Q: What are the target and the starting binder?

A: The target is cysteine dioxygenase from Capitella teleta: MSSYSCTKSKSLQDLQAKLRDAFEKEKVDIEFVKTLLEGYESNREDWKQYVTLDPHHYTRNLVDRGNGAYNLIVLCWNDSQGSGIHNHSSSNCFVKILSGKLRETQFEYPVSETALKKTSLQDYGTNEVTFINDDIGVHRMENPSHSEPCISLHLYYPPFMSCSVYDEVHGKETPATMVFHTEYGQKAQKSCCEECPRPH

The starting design is an 80-residue minibinder: GEEELIDLLVRLMEELSPEEFAEYLEENGIDPYDAYYRVRRRMDYSDLMTYMSEVFYELGLNLNEYLINGPEFYRRRFGR

In silico complex, binder last:
Amino acid sequence: MSSYSCTKSKSLQDLQAKLRDAFEKEKVDIEFVKTLLEGYESNREDWKQYVTLDPHHYTRNLVDRGNGAYNLIVLCWNDSQGSGIHNHSSSNCFVKILSGKLRETQFEYPVSETALKKTSLQDYGTNEVTFINDDIGVHRMENPSHSEPCISLHLYYPPFMSCSVYDEVHGKETPATMVFHTEYGQKAQKSCCEECPRPH
Amino acid sequence: GEEELIDLLVRLMEELSPEEFAEYLEENGIDPYDAYYRVRRRMDYSDLMTYMSEVFYELGLNLNEYLINGPEFYRRRFGR
């Protein structure tokens, strides 16, 4: 536990203020950002406005764009939901569990279209934080519960809206575009193209 | 009915290779996403992903792209 109040946050809004300050520095300190995320003890009253559960797909819910420096996002994973295996488009990905449990499987970053090599499998519970970027590898995340939702908080620095997804067995890489289900607690407006994936 | 179909799919997945299961789905007109969705609570996610990703691959599809973009994206592309 931190002995200094500068890394402990009283609310999600307090955390957001500290994150914005941290990203105004000329050099962003990745370990300090992790410490800030660890210093927030999850309180459902702080983030319930961003929660949207869909029966067929996890949702992405934008909280804060950090003045363009990062995206802070709440992901809602209904029971048995998971992501595909994906990279992070040269961005840094921080994940904090706000409620429930989330399982991360990491793989070596693929260099050819062959079977991906698992490097770790780890479960994270409420308040725990994990980090990945493309130097570490690619990953998928999943809610291992068949009965309870998981809510997680993600920070992407810099922001991105597209990535690559990978087939585990053959290593086939495919581009993908990610969209938000909600923005700032409001349902996101559809793109100008009706053929694009819907935001949830 | 519904539960019996789920039981059958799970058993077939235990007995058949992904290639054989893909063939079963095609021969019986079963949408591979619907099969995935029906069995999602009966298997560990990692085991299910390993198996079904190969099934989708055999059918010319990518389950991971679908999971990133959601079922509506899949249905538009698959032509249901």
């Amino acid at each position: 536990m931190s002995s200094y109040s500068c890394t402990k946050s009283k609310s999600l809004q307090d955390l957001q203020a500290k994150l914005r300050d941290a990203f105004e520095k000329e050099k962003v300190d990745i370990e300090f950002v992790k410490t800030l995320l660890e210093g927030y003890e999850s309180n459902r009253e702080d983030w319930k406005q961003y929660v949207t559960l869909d029966p067929h797909h996890y949702t992405r819910n934008l909280v804060d764009r950090g003045n363009g420096a990062y995206n802070l996002i709440v992901l809602c994973w209904n029971d048995s939901q998971g992501s595909g295996i994906h990279n992070h488009s040269s961005s840094n990905c921080f994940v904090k569990i706000l409620s429930g449990k989330l399982r991360e499987t990491q793989f070596e970053y693929p260099v050819s279209e062959t079977a991906l090599k698992k490097t770790s499998l780890q479960d994270y519970g409420t308040n725990e934080v994990t980090f990945i970027n493309d130097d570490i590898g690619v990953h998928r995340m999943e809610n291992p519960s068949h009965s309870e939702p998981c809510i997680s908080l993600h920070l992407y620095y810099p922001p991105f809206m597209s990535c690559s997804v990978y087939d585990e067995v053959h290593g086939k890489e495919t581009p993908a575009t990610m969209v938000f289900h909600t923005e700032y607690g409001q349902k996101a407006q559809k793109s100008c193209c009706e053929e694009c994936p819907r935001p949830h | 009915g519904e539960e019996e179909l789920i039981d059958l799919l799970v058993r077939l997945m235990e007995e058949l290779s992904p290639e054989e299961f893909a063939e079963y789905l095609e021969e019986n007109g079963i949408d591979p996403y619907d099969a995935y969705y029906r069995v999602r609570r009966r298997m560990d996610y990692s085991d299910l992903m390993t198996y079904m990703s190969e099934v989708f691959y055999e059918l010319g599809l990518n389950l991971n792209e679908y999971l990133i973009n959601g079922p509506e994206f899949y249905r538009r592309r698959f032509g249901r």

Q: Where does the binder sit?

A: Its third through sixth helices face a patch of target loops and strands, including Pro55 to Tyr58, Asp79 to His86, Arg140 and Val165 to His170. All structures and binding effects here are computed, not measured. Each trial makes one swap in the parent, the best design so far, and is compared with it.

Q: What does N64K do?

A: The binder's Asn64, in helix 5, rests against target Gly84, Val165 and Tyr166 and hydrogen-bonds to the backbones of Ile85 and Tyr166. Lysine is predicted to destabilize the complex greatly, leaving no reliable pose. It probably cannot reproduce the short amide's fit between two stretches of backbone.

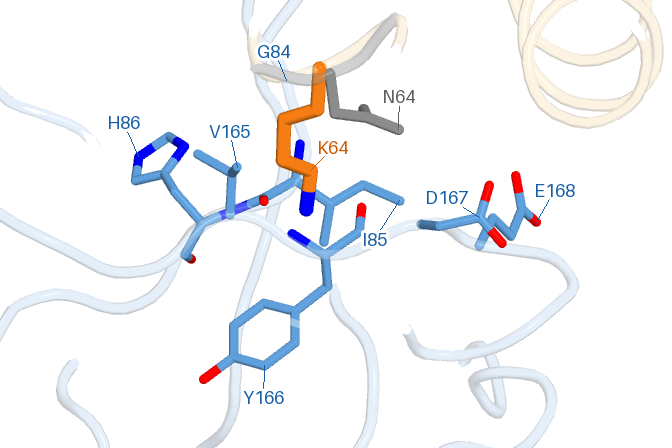
N64K overlaid on the parent's pose near target Gly84, Ile85 and Tyr166, with the old side chain gray, the new one orange and target residues blue. These views use one predicted model apiece and draw its polar contacts as dashes; the text follows the consensus of the predictions, so the two can differ.

Q: What about L67R?

A: Leu67, also in binder helix 5, lies against target Ser83 and Gly84, and its backbone hydrogen-bonds to His57. The swap is predicted to diminish binding sharply. No dependable placement emerges, perhaps because a long, positive side chain is hard to accommodate against this loop.

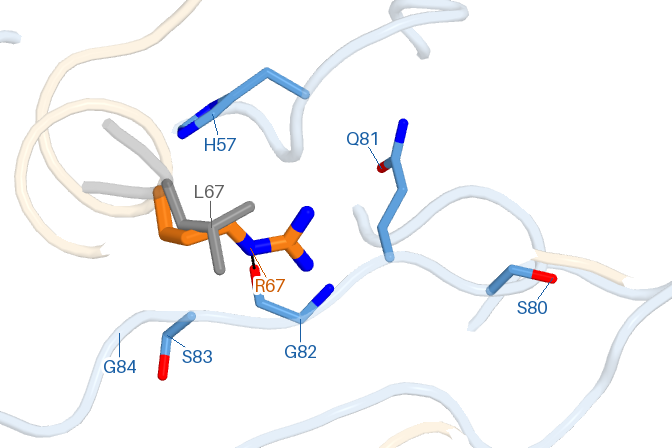
L67R beside target His57, Ser83 and Gly84.

Q: How does R41M fare?

A: Arg41, in binder helix 3, forms a salt bridge with target Asp79 and leans on His146. Methionine is predicted to be deleterious. It still touches Asp79, but losing the charge pairing likely costs it. Elsewhere, binder Arg40 leaves target Ser80, and the backbone of binder Leu67 gains a hydrogen bond to target Tyr58.

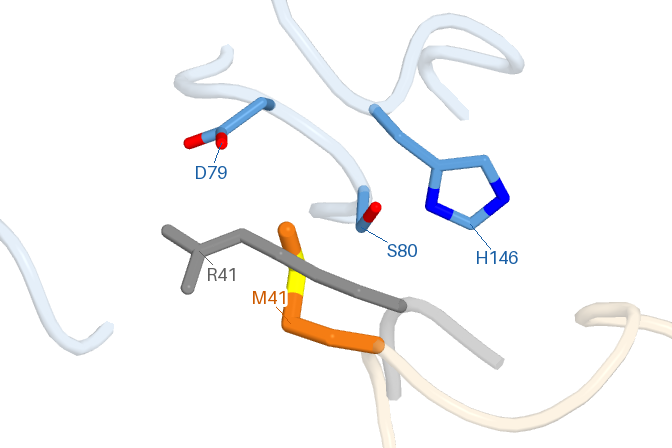
R41M with target Asp79, Ser80 and His146.

Q: And R41W?

A: This replaces the same partner of target Asp79 and His146. A large drop in binding is predicted, and the binder's position becomes uncertain. Tryptophan presumably adds awkward, rigid bulk while also losing the salt bridge.

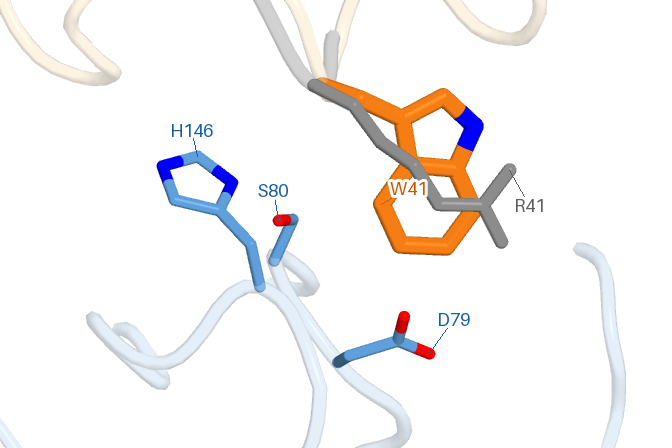
R41W with target Asp79, Ser80 and His146.

Q: What happens with P71K?

A: The binder's Pro71, in helix 6, sits against target His57. The change is predicted to be neutral. Lysine only grazes target His56, which suggests that the proline's contact contributes little.

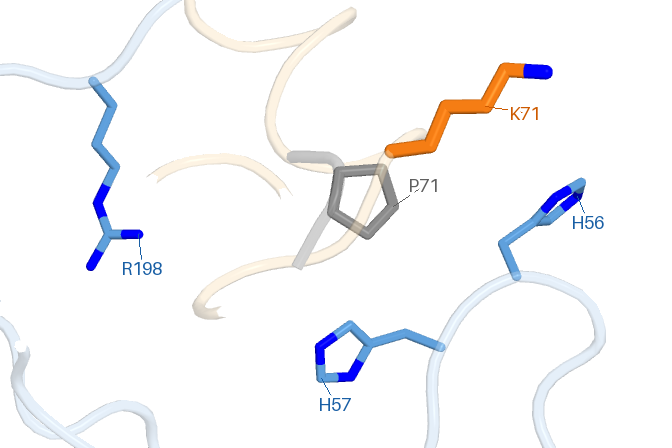
P71K near target His56 and His57.

Q: What does R41E do?

A: It reverses the charge of the binder arginine that meets target Asp79 and His146. This is predicted to destabilize the complex severely, with no trustworthy pose. Glutamate would likely repel Asp79, and all three replacements point to the value of a positive charge here.

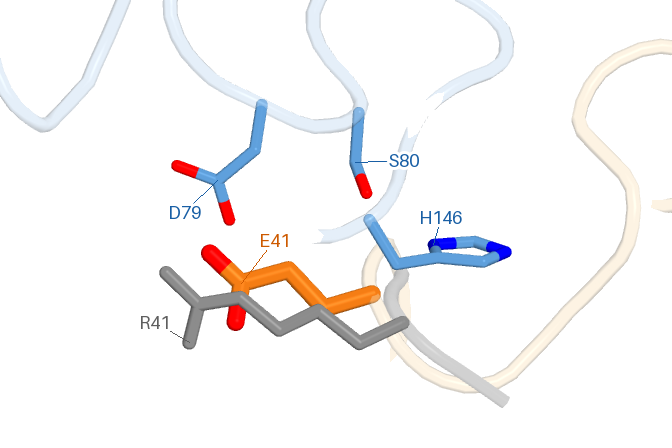
R41E with target Asp79, Ser80 and His146.

Q: How about R76E?

A: Arg76, in binder helix 6, lies close to the similarly charged target Lys190. Predicted binding stays about the same. Glutamate hardly reaches Lys190, although binder Glu72 now forms a salt bridge with it, and the backbones of binder Tyr66 and Leu67 gain hydrogen bonds to target His57 and Tyr58. These gains bring no clear benefit, and the contacts do not show why.

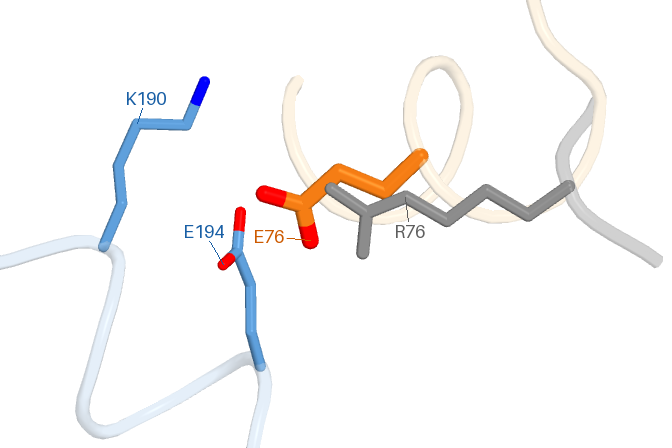
R76E near target Lys190 and Glu194, with the parent overlaid on the new pose.

Q: What comes of E54L?

A: The binder's Glu54, in helix 4, touches target His170 and hydrogen-bonds to it. Leucine is predicted to diminish binding. It settles against target Val169 instead, and that nonpolar contact apparently does not repay the lost hydrogen bond.

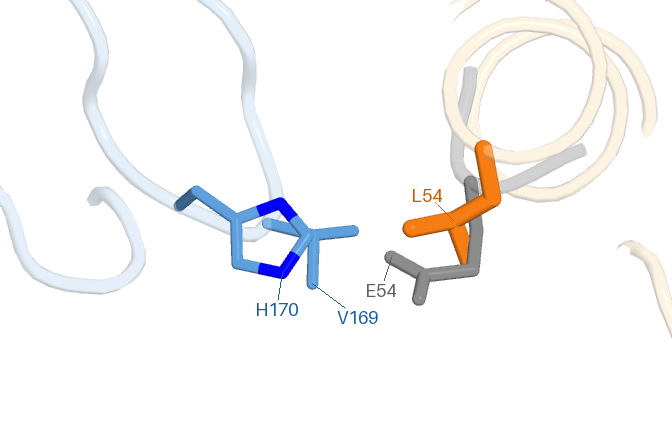
E54L beside target Val169 and His170.

Q: What about L67E?

A: The binder's leucine again starts against target Ser83 and Gly84, with its backbone bonded to His57. Glutamate is predicted to be neutral, and it keeps all three contacts. Hydrogen bonds from binder Tyr37, Arg40 and Tyr45 rearrange nearby. The position evidently need not be hydrophobic, so arginine's trouble may lie in its length or positive charge.

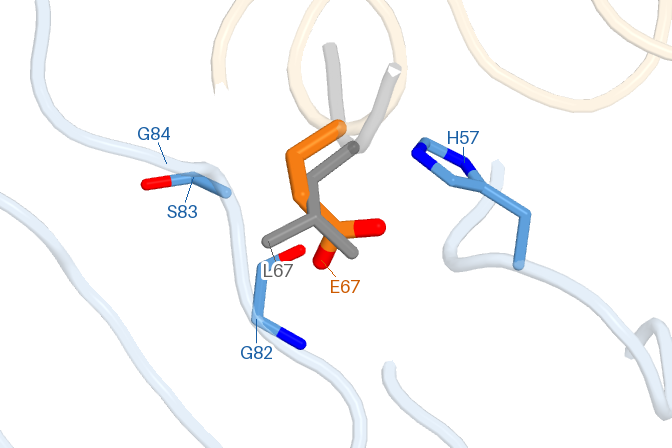
L67E beside target His57, Ser83 and Gly84.

Q: How does S53K turn out?

A: Ser53, in binder helix 4, only brushes target Asp167. Lysine is predicted to be strongly deleterious, and no convincing pose remains. Although it might seem a natural partner for aspartate, there may be room only for a small side chain.

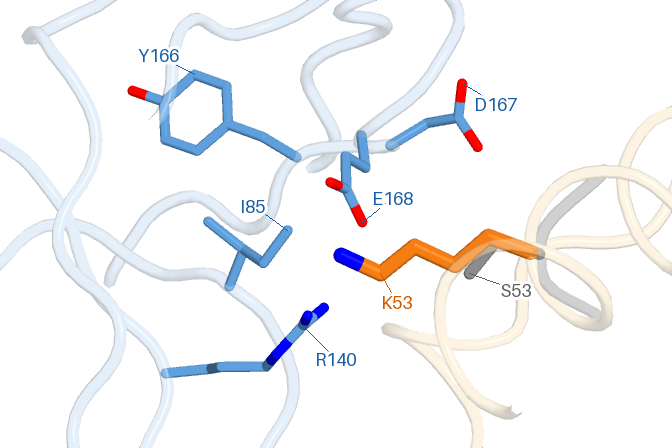
S53K overlaid on the parent's pose near target Arg140, Asp167 and Glu168.

Q: And N64R?

A: This removes the binder asparagine that bonds to the backbones of target Ile85 and Tyr166. Arginine is predicted to diminish binding drastically, again without a reliable pose. Like lysine, it is long and positive, and probably fits poorly where a compact amide sits.

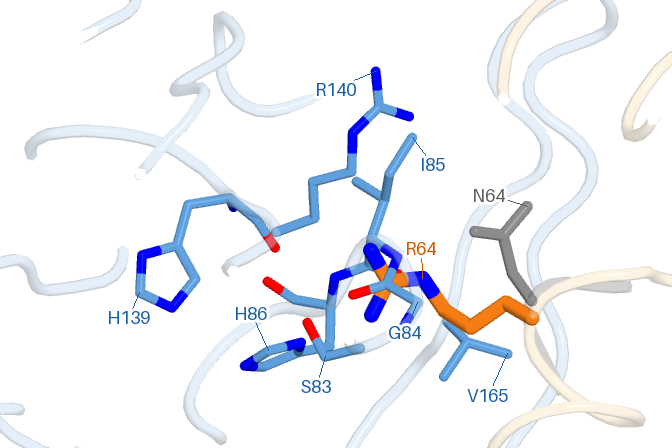
N64R overlaid on the parent's pose near target Gly84, Ile85 and Val165.

Q: What does Y57M do?

A: Tyr57, in binder helix 4, rests on target His170. The swap is predicted to stabilize the complex, so this design becomes the parent. Methionine keeps the His170 contact. Binder Ser53 gains a hydrogen bond to target Asp167 and binder Tyr45 reaches Gln81, while binder Ser46 loses its bond to Arg140. A flexible side chain may let the helix settle better, though the mixed changes leave the cause uncertain.

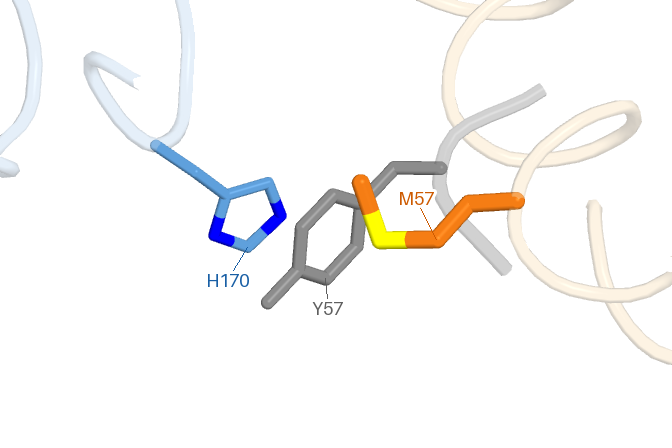
Y57M against target His170.

Q: What happens with N69S?

A: The binder's Asn69, in helix 5, makes only glancing contact with target Arg198. Serine is predicted to boost binding and is carried forward alongside Met57. It hydrogen-bonds to the backbone of target Thr177, and the pose shifts. Binder Ser46 regains target Arg140 and binder Met57 reaches Asp167, while binder Tyr37 loses its bond to Pro55. The short hydroxyl side chain plausibly suits a close approach to the strand, but the shift may contribute too.

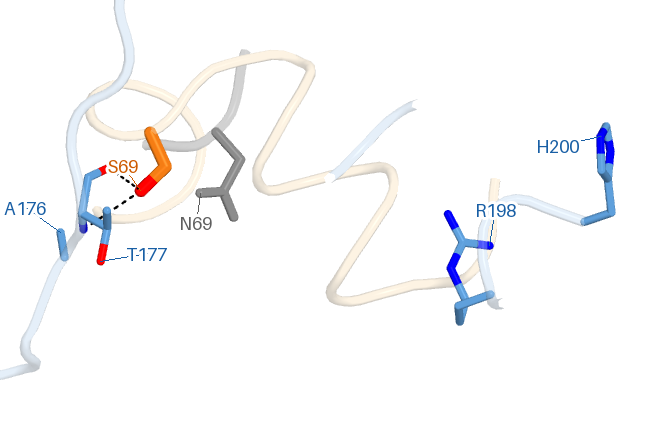
N69S near target Ala176, Thr177 and Arg198.

Q: How does Y45M fare?

A: Tyr45, in binder helix 4, hydrogen-bonds to the backbones of target Gly82 and Ser83 and lies against Gly82, Arg140 and Glu142. Methionine is predicted to destabilize the complex. It touches target Ser80 and Glu142, but has no hydroxyl to anchor the loop, which probably explains the loss. The binder's Asp44 also loses its salt bridge to target Arg103, and its Ser46 loses the bond to Arg140.

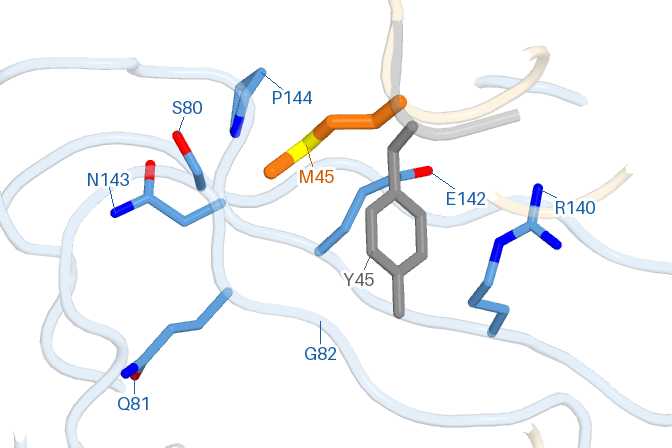
Y45M among target Ser80, Gly82, Arg140 and Glu142.

Q: What about L67S?

A: In this parent, binder Leu67 touches target Ser83 and bonds through its backbone to Tyr58. Serine is predicted to be highly deleterious, leaving the pose unresolved. It may be too small to cover the loop as leucine and glutamate do, though glutamate's trial uses an earlier parent.

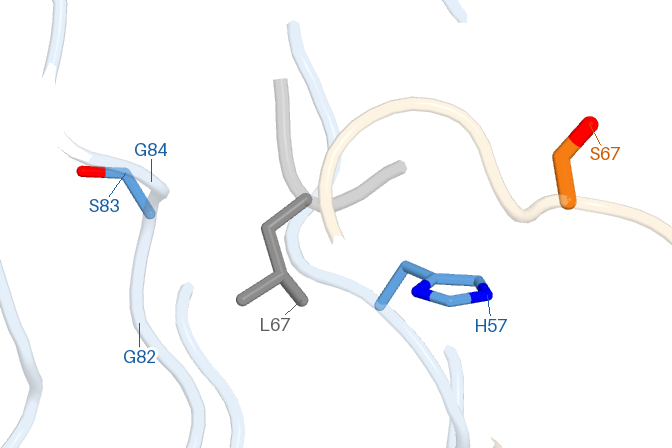
L67S overlaid on the parent's pose near target His57, Ser83 and Gly84.

Q: Which design comes out best overall?

A: The one carrying Y57M and N69S. It is predicted to bind far better than the starting design, and its interface is modelled with confidence.

Its sequence is: GEEELIDLLVRLMEELSPEEFAEYLEENGIDPYDAYYRVRRRMDYSDLMTYMSEVFMELGLNLNEYLISGPEFYRRRFGR

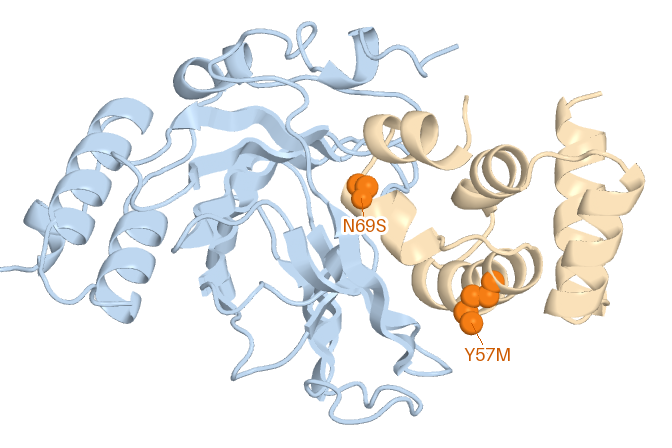
The final complex, with the target pale blue, the binder pale orange and side chains that differ from the start as orange spheres.

Q: What does this target want from a binder?

A: The predictions favor hydrogen bonds to exposed target backbone: binder Tyr45 to Gly82 and Ser83, Asn64 to Ile85 and Tyr166, and Ser69 to Thr177. They also favor a positive residue at binder position 41 opposite target Asp79, and glutamate at 54 with methionine at 57 beside target His170. Binder position 67 appears to need a medium-sized side chain, such as leucine or glutamate, while 71 and 76 tolerate the swaps tried.

The predictions argue against long, positive side chains at binder positions 53, 64 and 67, against shrinking 67 to serine, and against trading the polar contacts at 41, 45 or 54 for nonpolar ones.